# Substitutions in a minibinder against a Gaiella MarR family regulator

The target is a MarR family winged helix-turn-helix transcriptional regulator from Gaiella sp.

Target sequence: MTDQASAQSVFGRLLHAHGTLMRAVEARLRAEHGLSANDFETLLHLSRDAQGEMRRIDLAARLRLTPSGVTRLLDGLEEAGLTGRRNCPADARVTYSVLTSSGREMLQKASCTHAAVCEELIGSHLSPAELDDLLGLLARLPGGDEFDAGCCHGGADTTT

Starting binder: SLSLYYEQEIVYAMVIFAAKVSNLTNELYEIMLLELQYIIDELEEDLEEYPDDEEIREFLEDVKEFREKVEERYEAKLAAQ

Predicted complex (target, then binder):
């Protein structure tokens, strides 16, 4: 059916655009700051917490990483001084990742880099009206109206 | 890249779409093969850094197997045109 072929084209184009954006973000964050996209997302999630901290298990769920991937990510951030750790005194099995002042400074710089990539790959190709239209269309898709500002894709109001 | 769950979600979306749709377009086949190859390349780089990571190795083999199935299906479609 014609509508099915059009839906396939939309699915493929969304898939490819997302992959292209994520690879570009990763490349620029690595080149300019030595950060992966997951490093950046971790700092961002921590910054949204009022105390700048999250349980490691909650970060794993938010970042959609494997258990071994989360361990490597968080150990790397801690070694770089961008996060610290705090153990729950009441339950030694509970460990928090805590955003440091160096981590907040890095997040500020990396947010500028992320915004620049979004402008290059999205903003420079679409007018403000077209961006508004696209946002409206994407919001109609399942889960499309759930996104916070500053999520990995399309966080247009997290810059400046 | 350490975002194995993200790559799993993308691959699973392709698997589900391919299982539910019998007549995939040439464009979608080409995009899927390209994006699967990017994922394979990233997983191979991860294994160079973490050669004993069984989760990465198992997923890499699954992605390679799926890509091979997608490629065979696309070749059959092109041959029938």
């Amino acid at each position: 059916m014609t509508d099915q072929a059009s839906a396939q084209s939309v699915f493929g184009r969304l898939l490819h655009a997302h992959g292209t954006l994520m690879r570009a973000v990763e490349a620029r964050l690595r080149a300019e700051h030595g950060l992966s996209a997951n490093d950046f997302e971790t700092l961002l999630h921590l910054s949204r917490d009022a105390q700048g901290e999250m349980r490691r298990i909650d970060l794993a769920a938010r970042l959609r990483l494997t258990p071994s991937g989360v361990t490597r990510l968080l150990d790397g951030l801690e070694e770089a001084g961008l996060t610290g750790r705090r153990n729950c005194p009441a339950d030694a099995r509970v460990t928090y990742s805590v955003l440091t002042s160096s981590g907040r400074e890095m997040l500020q710089k990396a947010s500028c880099t992320h915004a620049a990539v979004c402008e290059e790959l999205i903003g420079s190709h679409l007018s403000p009206a077209e961006l508004d239209d696209l946002l409206g269309l994407l919001a109609r898709l399942p889960g499309g109206d759930e996104f916070d500002a500053g999520c990995c894709h399309g966080g247009a109001d997290t810059t400046t | 890249s350490l975002s194995l769950y993200y790559e799993q979600e993308i691959v699973y979306a392709m698997v589900i779409f391919a299982a539910k749709v019998s007549n995939l377009t040439n464009e979608l086949y080409e995009i899927m093969l390209l994006e699967l190859q990017y994922i394979i390349d990233e997983l191979e780089e991860d294994l160079e850094e973490y050669p004993d990571d069984e989760e990465i190795r198992e997923f890499l083999e699954d992605v390679k197997e799926f890509r091979e199935k997608v490629e065979e299906r696309y070749e059959a479609k092109l041959a029938a045109q």

All structures and outcomes here are computed predictions, and none comes from measurement.

## Trial 1: F17V

Problem: In the binder's first helix, F17 rests against target Q8 and F11. What does a smaller hydrophobic residue do?

Solution: F17V is predicted to bind more tightly and becomes the template for further substitutions. Valine keeps only the target F11 contact, suggesting that the ring is more bulk than this site needs.

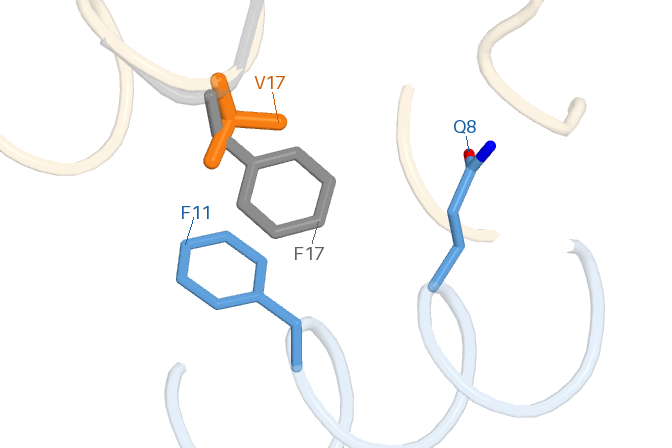
F17V beside target Q8 and F11, with the old side chain gray, the new one orange and target residues blue. Here and below, any dashes link polar atoms that lie close in one sampled model; only those that persist from model to model count as bonds in the text.

## Trial 2: Y6K+T25I

Problem: Binder Y6 packs against and hydrogen-bonds to target H18. Loop residue T25 touches target A5 and Q8, with a backbone hydrogen bond to Q8. Can both be replaced?

Solution: The pair scores far below the template and is dropped. No reliable binding pose emerges, and this trial cannot separate the two effects.

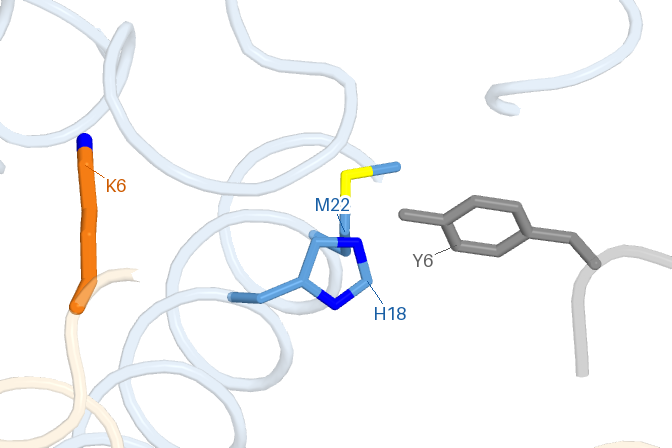
Y6K, overlaid on the earlier pose, with target H18 and M22.

## Trial 3: E27P+Y38L

Problem: In the binder's second helix, E27 hydrogen-bonds to target S9 and forms a salt bridge with R13, while Y38 lies against target R23. How do proline and leucine fare?

Solution: They are expected to reduce affinity sharply and are discarded. Leucine still meets target R23, but proline finds no stable partner. Lost polar bonds and proline's backbone constraints are plausible causes.

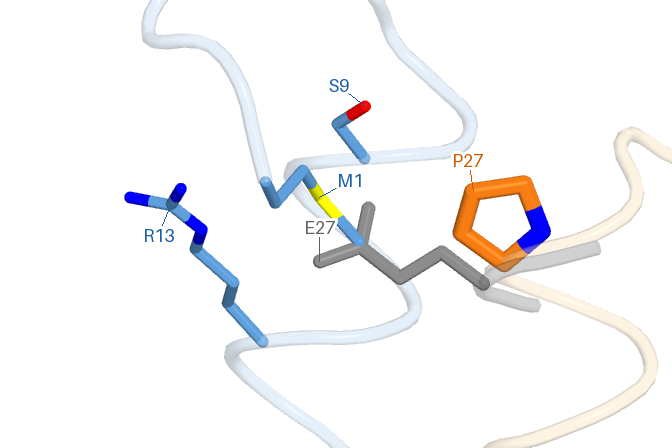
E27P with target M1, S9 and R13.

## Trial 4: T25I

Problem: What happens when binder T25, against target A5 and Q8, changes alone?

Solution: T25I is predicted to be strongly deleterious, so threonine stays. The binder cannot be placed reliably, making this substitution sufficient to explain trial 2. Isoleucine is larger and lacks a hydroxyl, which may disturb the loop's fit.

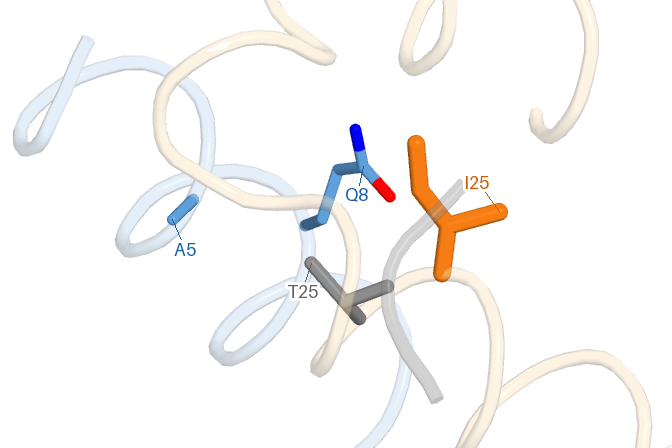
T25I, overlaid on the earlier pose, with target A5 and Q8.

## Trial 5: L2F+Y38F

Problem: In the template, N-terminal L2 touches target M22, and Y38 touches target R23. Does phenylalanine at both positions matter?

Solution: The pair is predicted to be neutral and is not kept. Binder F2 moves to target G69, R72 and L73, while F38 stays on target R23, so the tyrosine hydroxyl seems dispensable.

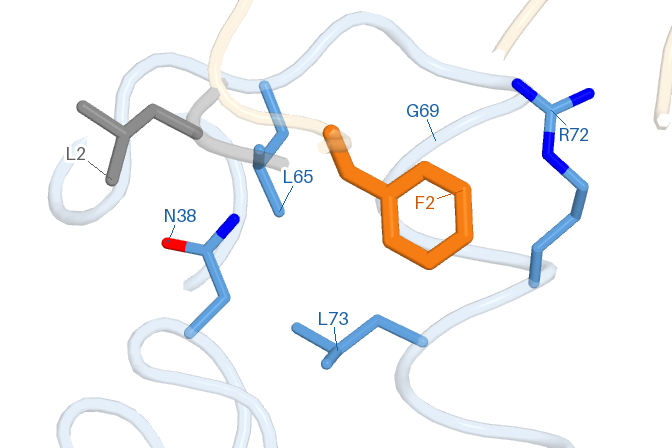
L2F, with the old binder overlaid on the new pose, near target G69, R72 and L73.

## Trial 6: Y6K

Problem: How does lysine alone fare in place of binder Y6, the partner of target H18?

Solution: Y6K is predicted to bind more weakly and is set aside. Lysine forms a salt bridge with target E41 and leans on R64, but the pose shifts and binder V17 and L28 leave target F11. The new charge may pull the binder away from useful packing.

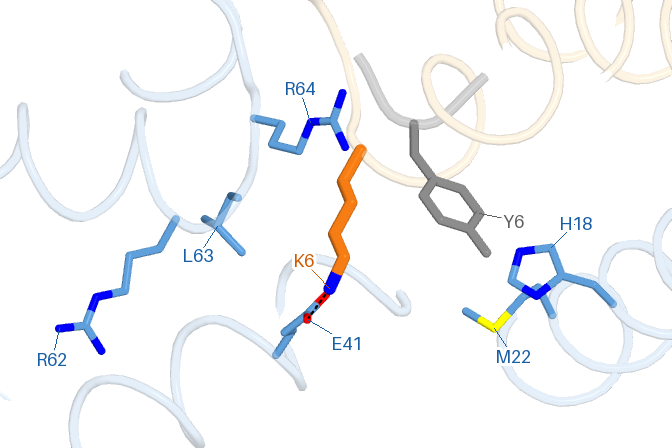
Y6K with target H18, E41 and R64.

## Trial 7: L2F+I31F

Problem: Binder L2 meets target M22, and I31, in the second helix, sits against target G12 and L15. What do two aromatic rings do?

Solution: This variant scores far below the template, has no dependable pose and is dropped. Since L2F is tolerated in trial 5, suspicion falls on I31F, whose ring may not fit so near the target's backbone.

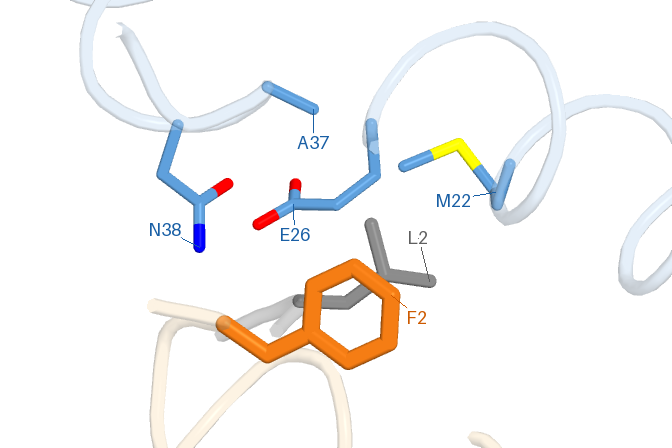
L2F with target M22, E26, A37 and N38.

## Trial 8: E35R+I56F

Problem: Binder E35, in the second helix, touches target L15, hydrogen-bonds to H16 and pairs with the charge of R23. In the third helix, I56 grazes target R72. What follows from reversing a charge and adding bulk?

Solution: A large loss of affinity is expected, and the template stands. The pose is uncertain. Arginine might repel target R23, although I56F could also contribute.

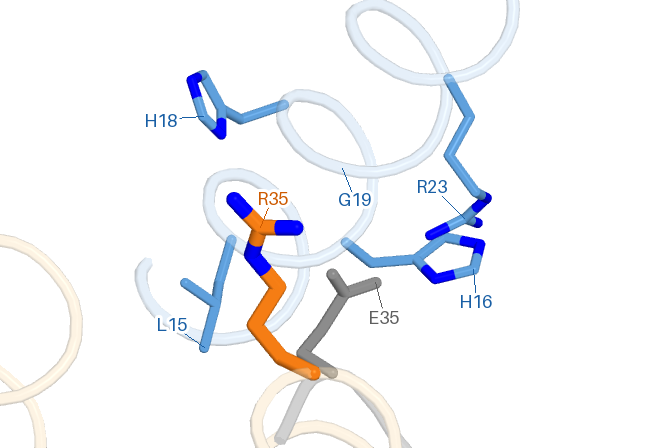
E35R with target L15, H16 and R23.

## Trial 9: Y12D+I56V

Problem: Binder Y12, in the first helix, has no lasting target contact, and I56 only brushes target R72. What do aspartate and valine change?

Solution: Together they are predicted to be beneficial, and both enter the template. Neither holds a stable target contact, so the contacts leave the gain unexplained.

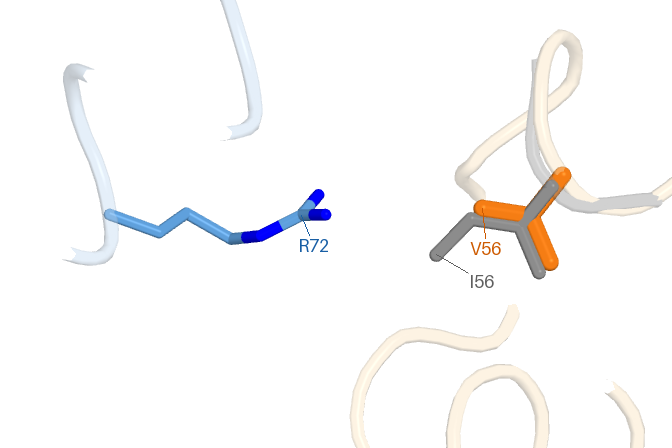
I56V with target R72.

## Trial 10: T25I

Problem: Binder T25 still rests on target A5 and Q8. How does isoleucine fare in the updated template?

Solution: It is again predicted to bind much more weakly and is rejected. With no trustworthy pose in this background either, the cause appears local to the loop.

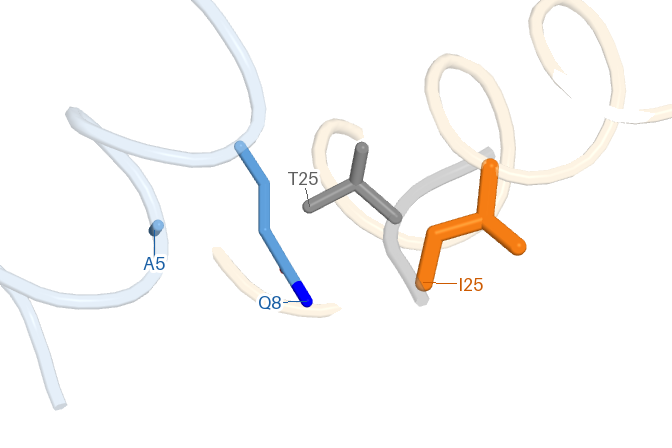
T25I with target A5 and Q8.

## Trial 11: Y6L+Y50I

Problem: Binder Y6 hydrogen-bonds to target H18 and also touches R64, while loop residue Y50 lies against target R72. What if both become aliphatic?

Solution: The pair is expected to enhance affinity and is carried forward. Binder L6 merely grazes target R64, and I50 reaches target S68 and R72. Binder L4 gains a backbone hydrogen bond with target R64, and M14 gains packing on target F11. Smaller, uncharged side chains may let the binder settle better, though neither substitution can take sole credit.

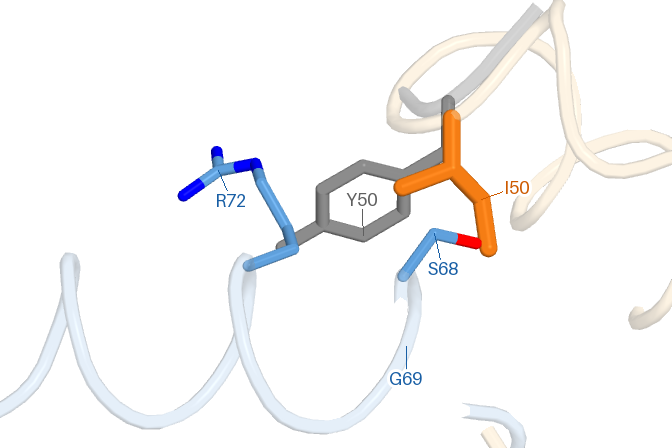
Y50I, with the old binder overlaid on the new pose, near target S68, G69 and R72.

## Trial 12: S3P+E49P

Problem: Binder S3 hydrogen-bonds to target N38 and the L63 backbone. E49, ending the second helix, forms a salt bridge with target R72. How do prolines behave here?

Solution: They are predicted to be highly deleterious and are discarded. Both make only glancing contact, and binder L4 and Y5 lose their backbone bonds to target R64. Proline lacks the hydroxyl and charge it replaces and may also distort the neighbouring backbone.

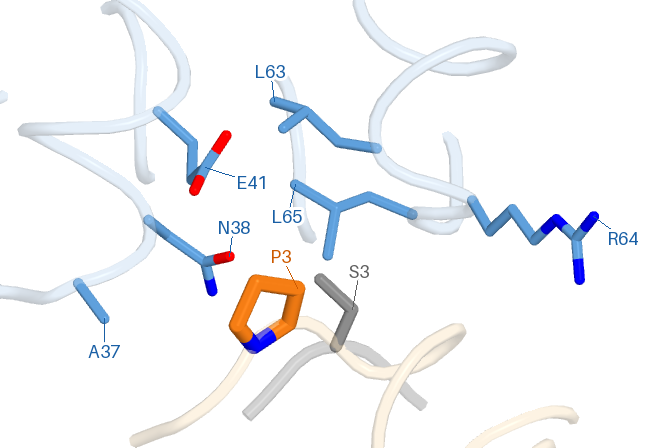
S3P with target N38, L63 and R64.

## Trial 13: Y29F

Problem: Binder Y29, in the second helix, has no persistent target partner. Does its hydroxyl matter?

Solution: Y29F scores about level with the template and is not adopted. Phenylalanine likewise stays off the target, which probably explains the indifference.

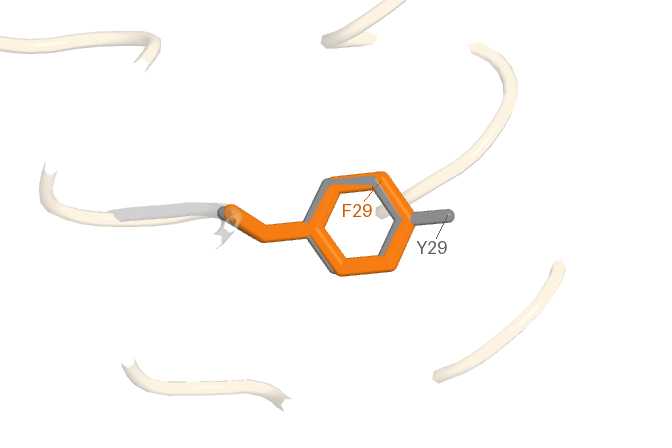
Y29F, with no target residue near enough to draw.

## Trial 14: T25I+I50Y

Problem: Binder T25 contacts target A5 and Q8, and I50 contacts target S68 and R72. What results from changing both loops?

Solution: Much weaker binding is predicted, and the template stays. The unresolved pose matches the behaviour of T25I alone, so little can be inferred about I50Y.

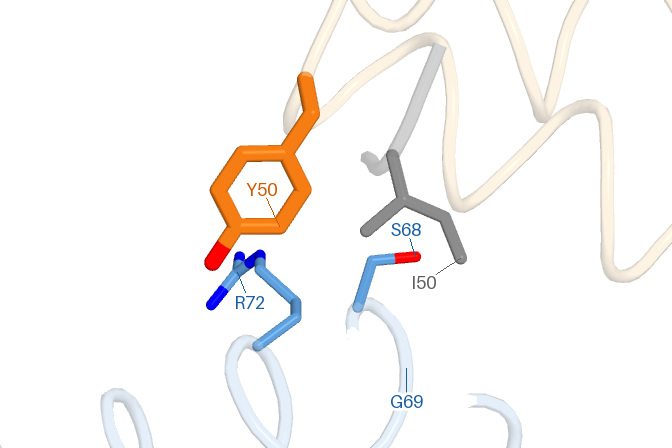
I50Y, overlaid on the earlier pose, with target S68, G69 and R72.

## Trial 15: V21S+I50Y

Problem: Binder loop residue V21 skims target Q4 and Q8, while I50 covers target S68 and R72. How do serine and tyrosine compare?

Solution: The pair scores below the template and is not kept. Tyrosine retains target R72 but misses S68, serine just brushes target Q8, and binder T25 loses its packing there. Either substitution could be responsible.

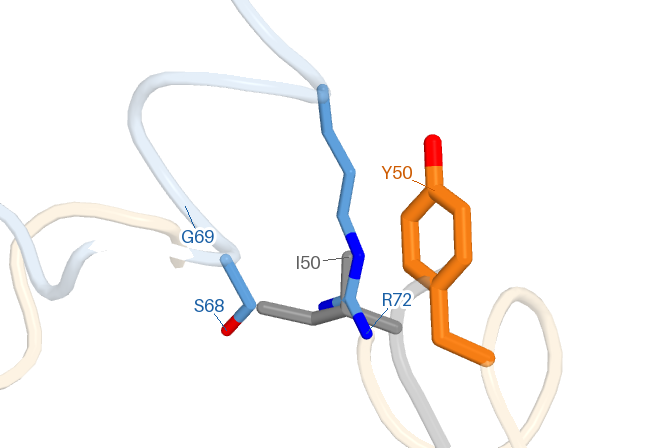
I50Y with target S68, G69 and R72.

## What the predictions favor

The best design carries Y6L+Y12D+F17V+Y50I+I56V and scores far above the starting binder, with a confidently modelled interface.

Its sequence: SLSLYLEQEIVDAMVIVAAKVSNLTNELYEIMLLELQYIIDELEEDLEEIPDDEEVREFLEDVKEFREKVEERYEAKLAAQ

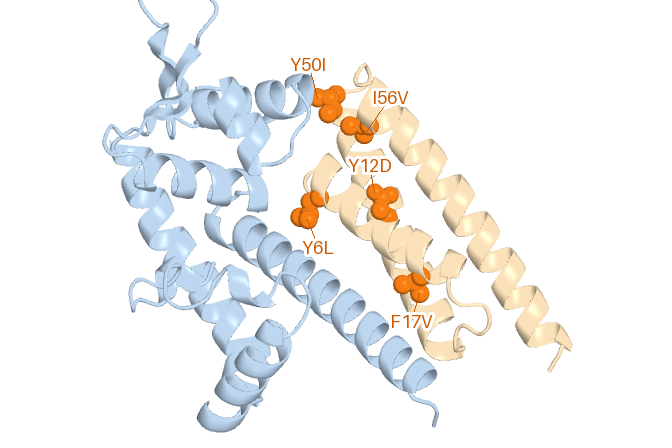
The final complex, with the target pale blue, the binder pale orange and substituted side chains as orange spheres.

The predictions favor hydrophobic side chains of modest size around target F11, G12 and L15, supplied by binder A13, M14, V17, L28 and I31. Acidic binder residues E9, E27, E35 and E49 pair with target R64, R13, R23 and R72, respectively. Binder S3 hydrogen-bonds to target N38, and the L4 and Y5 backbones bond to target R64. Aliphatic residues at binder positions 6 and 50 are favored together, and threonine suits position 25 beside target A5 and Q8.

The clearest things to avoid are isoleucine at binder position 25 and lysine at 6. Paired substitutions also argue, less directly, against a ring at 31, a positive charge at 35, and prolines in place of the polar contacts at 3, 27 and 49.